The target is an anti-sigma factor antagonist from Streptomycetaceae.

Target sequence: MTDSAAARFTTADRDSPAGPVVEVTGELDYDSAPGLRTVLHRALAVRPAPPKLVIDLGGLTFCDSTGLNALLQARIDAERQGTVVHLARPTPAVARVLEITGADQVFPVDPGPPAVVPDSPTT

Starting minibinder sequence: MSERERRVREALEAVRRFAREGGDYEDFEDLFKIFTSVMIDFERHPESYSPETRELVRRLRREFREVLRKFMS

Folding the sequences together gives this model.
């Protein structure tokens, strides 16, 4: 997969056995937070409402207070419809931000990547 | 009183006010932004905080985490 210019912030949606996954890559800050809010709003608008939404932070290299607020708002919106938002595999830099701000108490944080829909071995 | 000490004291007052009075999501989002900006500044510039102000930061963090737990429960 050739990328002729590095994207500053991107998202990708996928399914998993644990529910929908929004994968994020790059820097989550003032400039990118609106795009993430839009993606998360769409994911939460799917009906029937999923019991769980995973935000995969494995590609996120930076997160500031504006970025954290976008995640928090998604959690609050999800709670109103019974969806639990998990954060998955934050990078060391982002994990530190979650720790110092206490956001790690607000979100379930999964240590590993969300499972891909498994291909059953040939029976 | 240093500017950083003033900011920490203002954040602590904001946390305590929210704890007493409650608020909606918009009020909490404002509080969260105030709190996280102090914590990130402290992480980046710990040497700019006196020992007394660092103790205030620890208190601010503790009190905010209680508010966070209650608001998200």

All structures and effects on binding here are computed, so treat them as plausible estimates rather than measurements.

The first mutant combines A19G, T36N and R61H, and is predicted to impair binding severely. In the starting binder, Thr36 on helix 2 rests against target Ser65, Leu68 and Thr101, and Arg61 on helix 3 hydrogen-bonds to the backbone of target Glu99. Ala19 on helix 1 makes no lasting contact. The mutant cannot be placed reliably on the target, and no single change can be blamed. The start remains the running best.

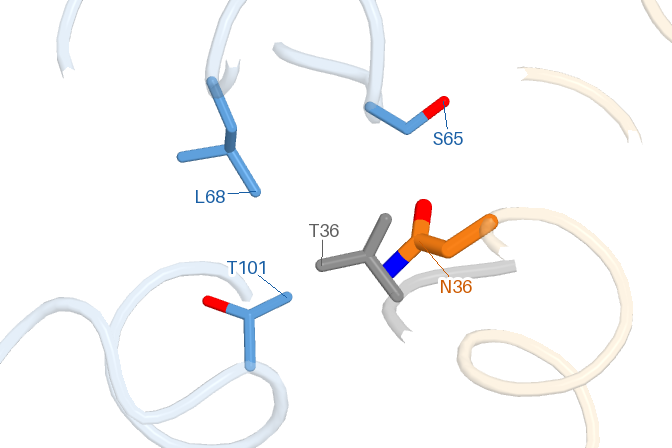
T36N beside target Ser65, Leu68 and Thr101, with the old side chain gray, the new one orange and target residues blue. The close-ups each come from a single predicted structure, whose polar contacts are dashed; a bond that most other predictions lack is treated as absent in the text.

Y25F with F64Y is predicted to improve binding. Without its hydroxyl, binder residue 25 still lies against target Gln73 and Ile76, while either ring at binder position 64 only grazes target Thr101. Nearby, binder Glu29 gains hydrogen bonds to target Asn69 and Gln73, which may explain the benefit. Both changes carry forward.

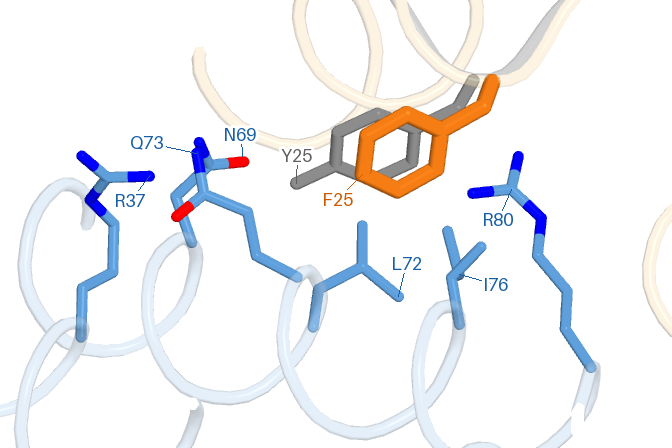
Y25F among target Asn69, Leu72, Gln73 and Ile76.

Next, F25S is predicted to improve binding and becomes the running best. The small serine on helix 2 still touches target Ile76 but gives up the ring's packing against Gln73, and binder Glu29 loses its packing against target Asn69. These contacts do not explain the gain.

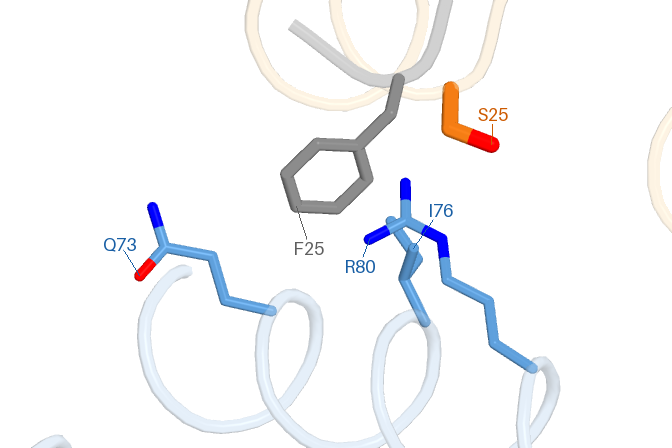
F25S near target Gln73, Ile76 and Arg80.

Pairing I40L with E43Q is predicted to impair binding, so neither stays. Binder Leu40 meets the same target residues as the isoleucine: Asp64, Ser65, Val97 and Thr101. Binder Gln43 remains against target Ile100 but lacks the charge for glutamate's salt bridge with target Arg96. That loss is the likelier cause, although binder Arg44 also parts from target Phe62.

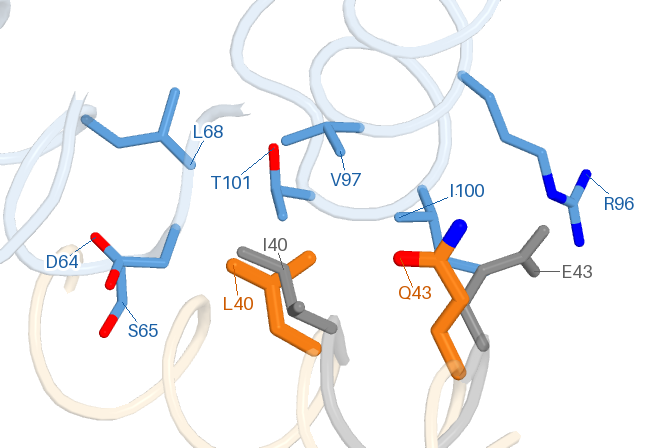
I40L and E43Q with target Asp64, Arg96, Val97 and Ile100.

For F28M with F32R, the prediction is greatly impaired binding, with no dependable pose. Both helix 2 phenylalanines touch target Leu72, and Phe32 also covers target Leu68 and Asn69. Burying a charged arginine against those leucines is probably costly, but losing the ring at 28 could contribute too.

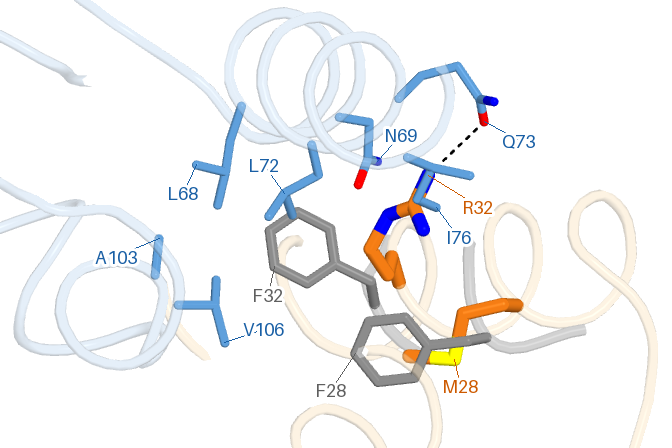
F28M and F32R around target Leu68, Asn69 and Leu72.

The mutant D24S, E43M, R44E is predicted to impair binding sharply. Binder Met43 lies along target Arg96, Val97 and Ile100 but cannot form the salt bridge. Binder Arg44 touches target Phe62 and hydrogen-bonds to the backbone of target Cys63, whereas its glutamate replacement only brushes Phe62. Binder loop position 24 has no stable contact either way. The added nonpolar contact apparently cannot make up for the lost polar interactions.

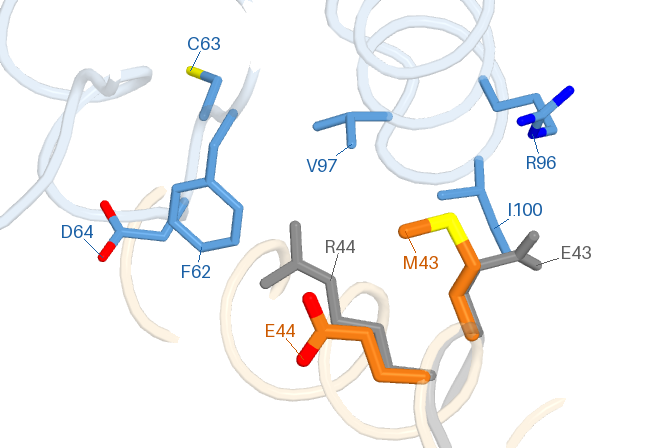
E43M and R44E near target Phe62, Cys63, Arg96 and Ile100.

Together, F32H, T36E and Y64F are predicted to improve binding, and the binder shifts on the target. Its His32 keeps target Leu68 and Asn69 as neighbors, trades Leu72 for Ser65, and adds a hydrogen bond to Asn69. Binder residue 36 leaves target Leu68 and Thr101 for Asp64 and Ser65, where the glutamate hydrogen-bonds to both the backbone and the side chain of the serine. Binder Phe64 settles against target Thr101.

Elsewhere, binder Glu29 gains a salt bridge with target Arg37, while binder Ser25 and Phe28 lose contact with target Ile76 and Leu72, respectively. Better matching of the target's polar groups plausibly outweighs the lost packing, though this mutant alone cannot divide the credit. All three changes enter the running best.

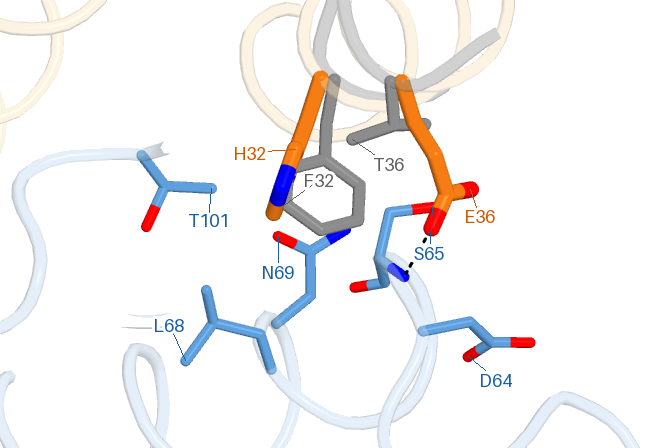
F32H and T36E with target Asp64, Ser65, Leu68 and Asn69, the old binder overlaid on the new pose.

R65H alone is predicted to impair binding severely, leaving the binder without a convincing placement. Arg65 reaches from helix 3 to hydrogen-bond with the backbone of target Glu99 and lie against target Gly102. Histidine is shorter and mostly neutral, so it probably cannot hold this helix end and loop in the same way.

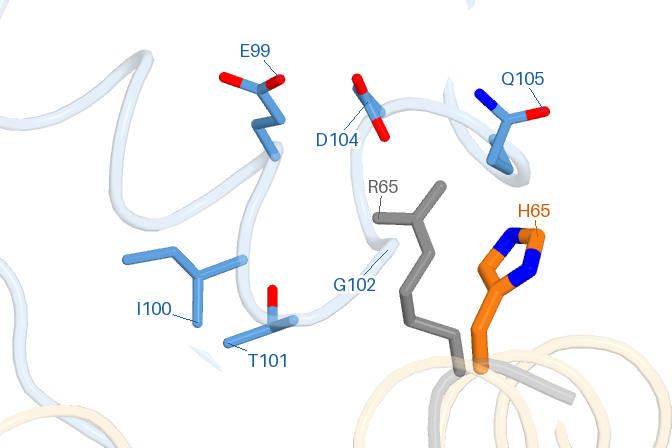
R65H beside target Glu99, Gly102 and Asp104.

Predicted binding is also heavily impaired by M39V with E43T. Binder Val39 touches target Ile100 as the methionine does, but binder Thr43 has no consistent contact with the target. The missing salt bridge to target Arg96 is again the main suspect, although two β-branched residues may also strain helix 2.

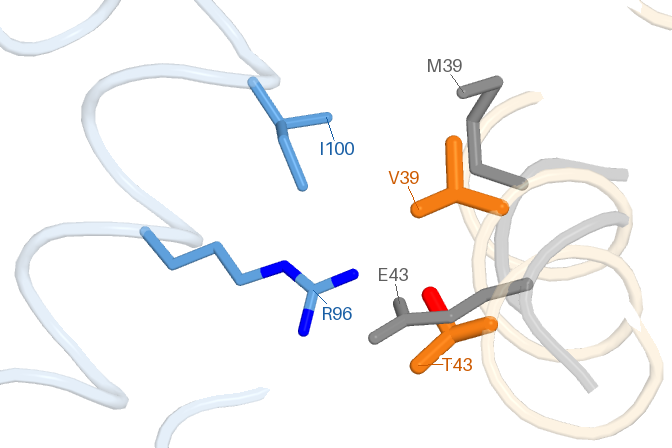
M39V and E43T next to target Arg96 and Ile100.

E29R with S48A is predicted to impair binding greatly. Binder Glu29 pairs with target Arg37 and touches target Asn69, so an arginine there would face a like charge. The binder takes a different pose, with its Arg29 against target Ile100. Position 48, in a binder loop, makes no steady contact before or after.

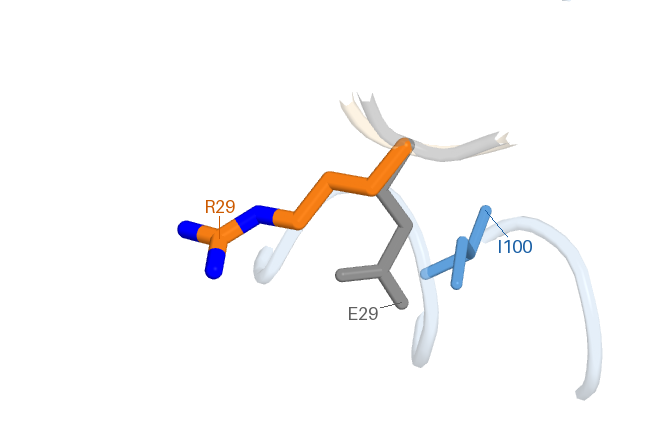
E29R and target Ile100, with the old binder overlaid on the new pose.

By itself, E29K is likewise predicted to impair binding greatly. Again the pose changes, and the new side chain ends up on target Ile100. With no accompanying change, this is cleaner evidence that a positive charge is poorly tolerated opposite target Arg37.

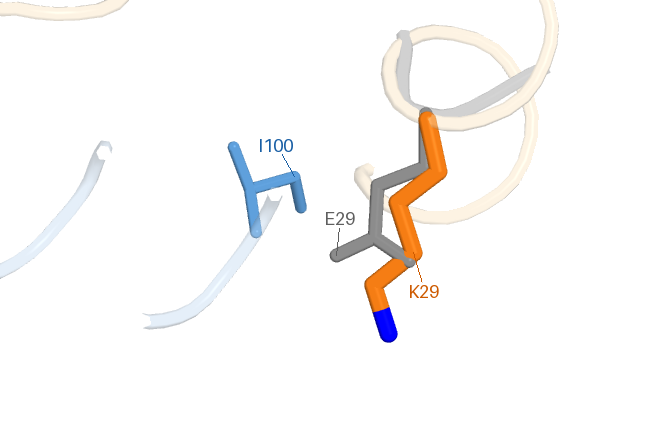
E29K and target Ile100, with the old binder superimposed on the new pose.

E36Q brings a large predicted impairment of binding, and no reliable pose emerges. Glutamine is nearly the size of glutamate, but it is neutral and replaces an accepting oxygen with a donor group. This suggests that the backbone and hydroxyl of target Ser65 favor a carboxylate, even with target Asp64 next door.

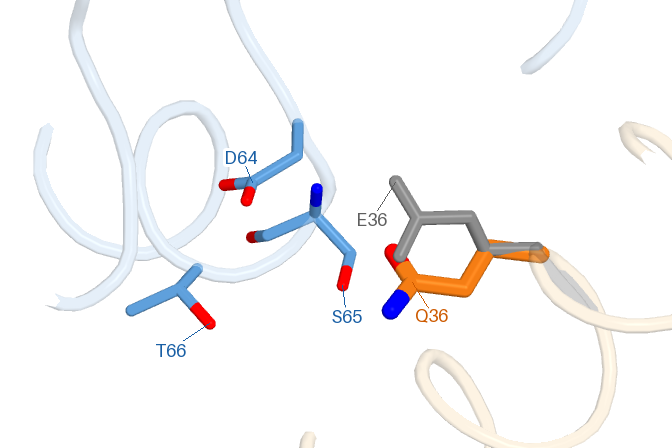
E36Q near target Asp64, Ser65 and Thr66, with the mutant laid onto the earlier pose.

Combining H32F and R65H is predicted to impair binding badly. Binder Phe32 touches target Ser65, Leu68, Leu72 and Thr101 but forfeits the hydrogen bond to Asn69. Binder His65 stays by target Gly102 without bonding to the Glu99 backbone, and binder Arg61 loses its salt bridge to that same glutamate. Since R65H is so damaging alone, this says little about Phe32.

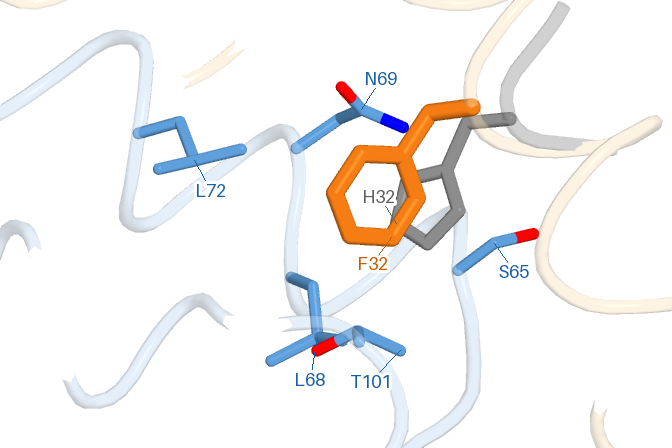
H32F among target Ser65, Leu68, Asn69, Leu72 and Thr101.

With E29I and F35I, binding is predicted to be severely impaired, and the binder's position becomes uncertain. Isoleucine at binder position 29 cannot pair with target Arg37, and at 35 it replaces a broad ring lying across target Ile100 and Thr101. Either loss could be responsible.

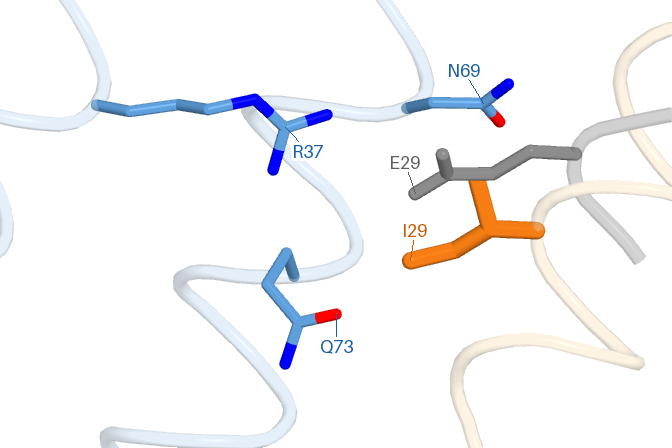
E29I beside target Arg37, Asn69 and Gln73.

E36H plus F64Y is predicted to impair binding strongly, also without a trustworthy pose. Histidine removes the carboxylate that holds target Ser65, while tyrosine adds a hydroxyl to the ring resting on target Thr101. Given the E36Q result, the change at 36 may be enough to account for this.

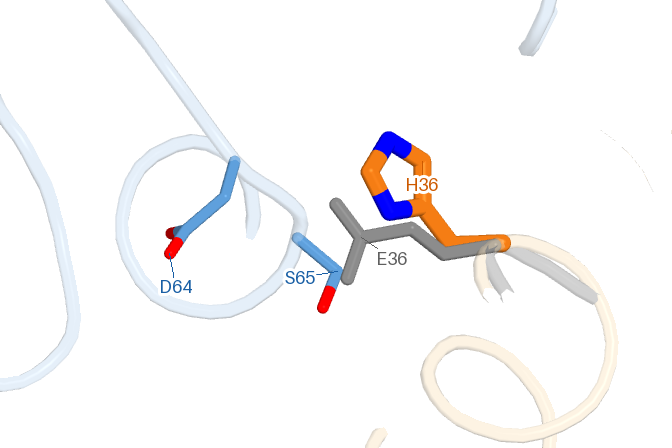
E36H by target Asp64 and Ser65, with the mutant laid onto the earlier pose.

H32T is predicted to leave binding about the same, and the running best keeps His32. Threonine retains contact with target Ser65 but loses Leu68 and Asn69, hydrogen bond included, while the binder's own Leu68 picks up target Ala103. The histidine's hydrogen bond therefore looks dispensable.

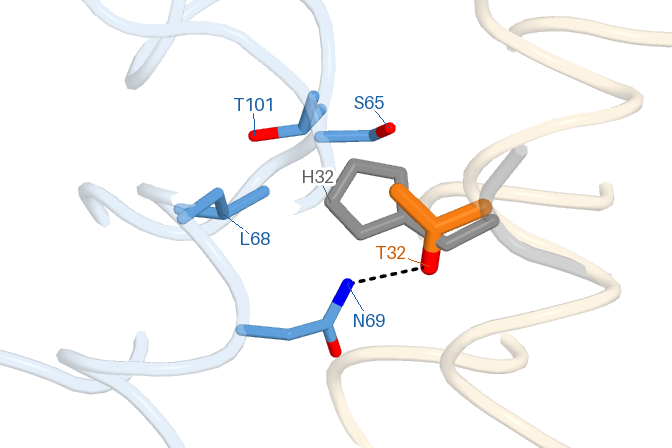
H32T with target Ser65, Leu68, Asn69 and Thr101.

S25F is predicted to improve binding and is kept. The serine's hydrogen bond to target Gln73 gives way to a ring spread over target Asn69, Leu72, Gln73 and Ile76. Binder Phe28 and Leu68 both close onto target Leu72, and binder Arg65 gains a salt bridge with target Asp104. The opposite change is favored before the pose shifts, so the ring's value seems to depend on how helix 2 sits.

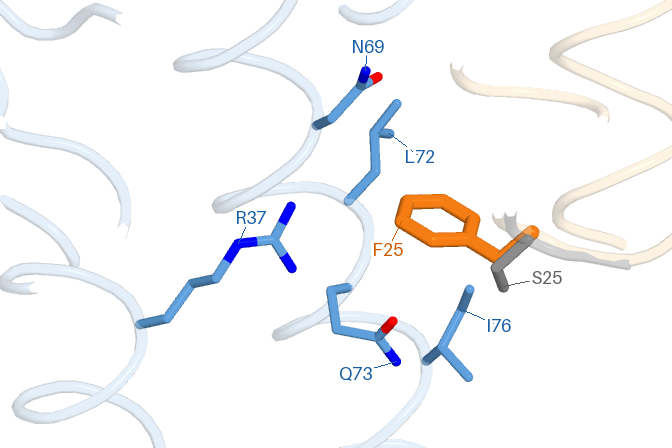
S25F against target Asn69, Leu72, Gln73 and Ile76.

E36R is predicted to impair binding and is not carried forward. The arginine touches target Asp64, Ser65 and Val97 but loses the hydrogen bonds to Ser65. Although it removes a negative charge close to target Asp64, those hydrogen bonds appear to matter more than relieving the repulsion.

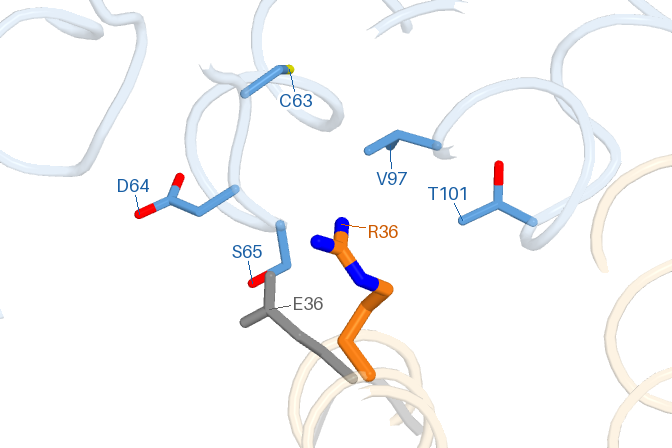
E36R near target Asp64, Ser65 and Val97.

The best design overall differs from the start by Y25F, F32H and T36E. It is predicted to bind far better, with a confidently modelled interface.

Its sequence is: MSERERRVREALEAVRRFAREGGDFEDFEDLHKIFESVMIDFERHPESYSPETRELVRRLRREFREVLRKFMS

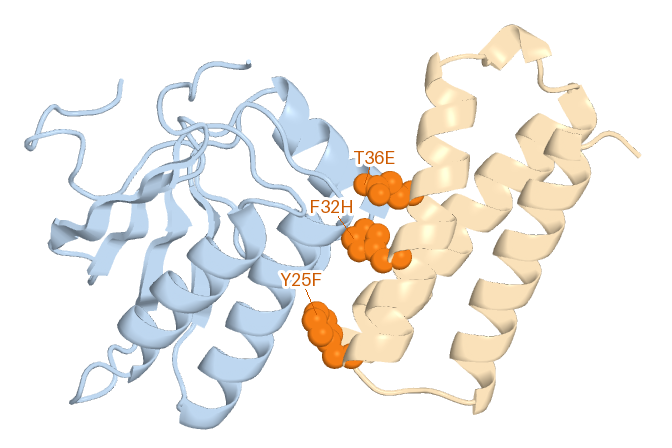
The whole final complex, with the target pale blue, the binder pale orange and the side chains that differ from the start as orange spheres.

For this target, the predictions favor a binder with three glutamates along helix 2: Glu29 opposite target Arg37, Glu36 hydrogen-bonded to target Ser65, and Glu43 opposite target Arg96. The case for Glu43 is less direct, since it never changes alone. On helix 3, they favor the long, positive Arg65, which reaches the target's Glu99 backbone and Asp104.

Nonpolar side chains complete the favored interface, though most are not tested individually. Binder Phe25, Phe28, Leu68 and Met72 gather around target Leu72, while binder Phe35, Met39 and Phe64 cover the patch formed by target Ile100 and Thr101. The ring at 25 is favored in the shifted pose, and position 32 accepts histidine or threonine about equally. The predictions argue against a positive charge at binder position 29, against replacing Glu36 with glutamine, histidine or arginine, and against histidine at 65. More tentatively, they also disfavor arginine at 32 and a neutral residue at 43.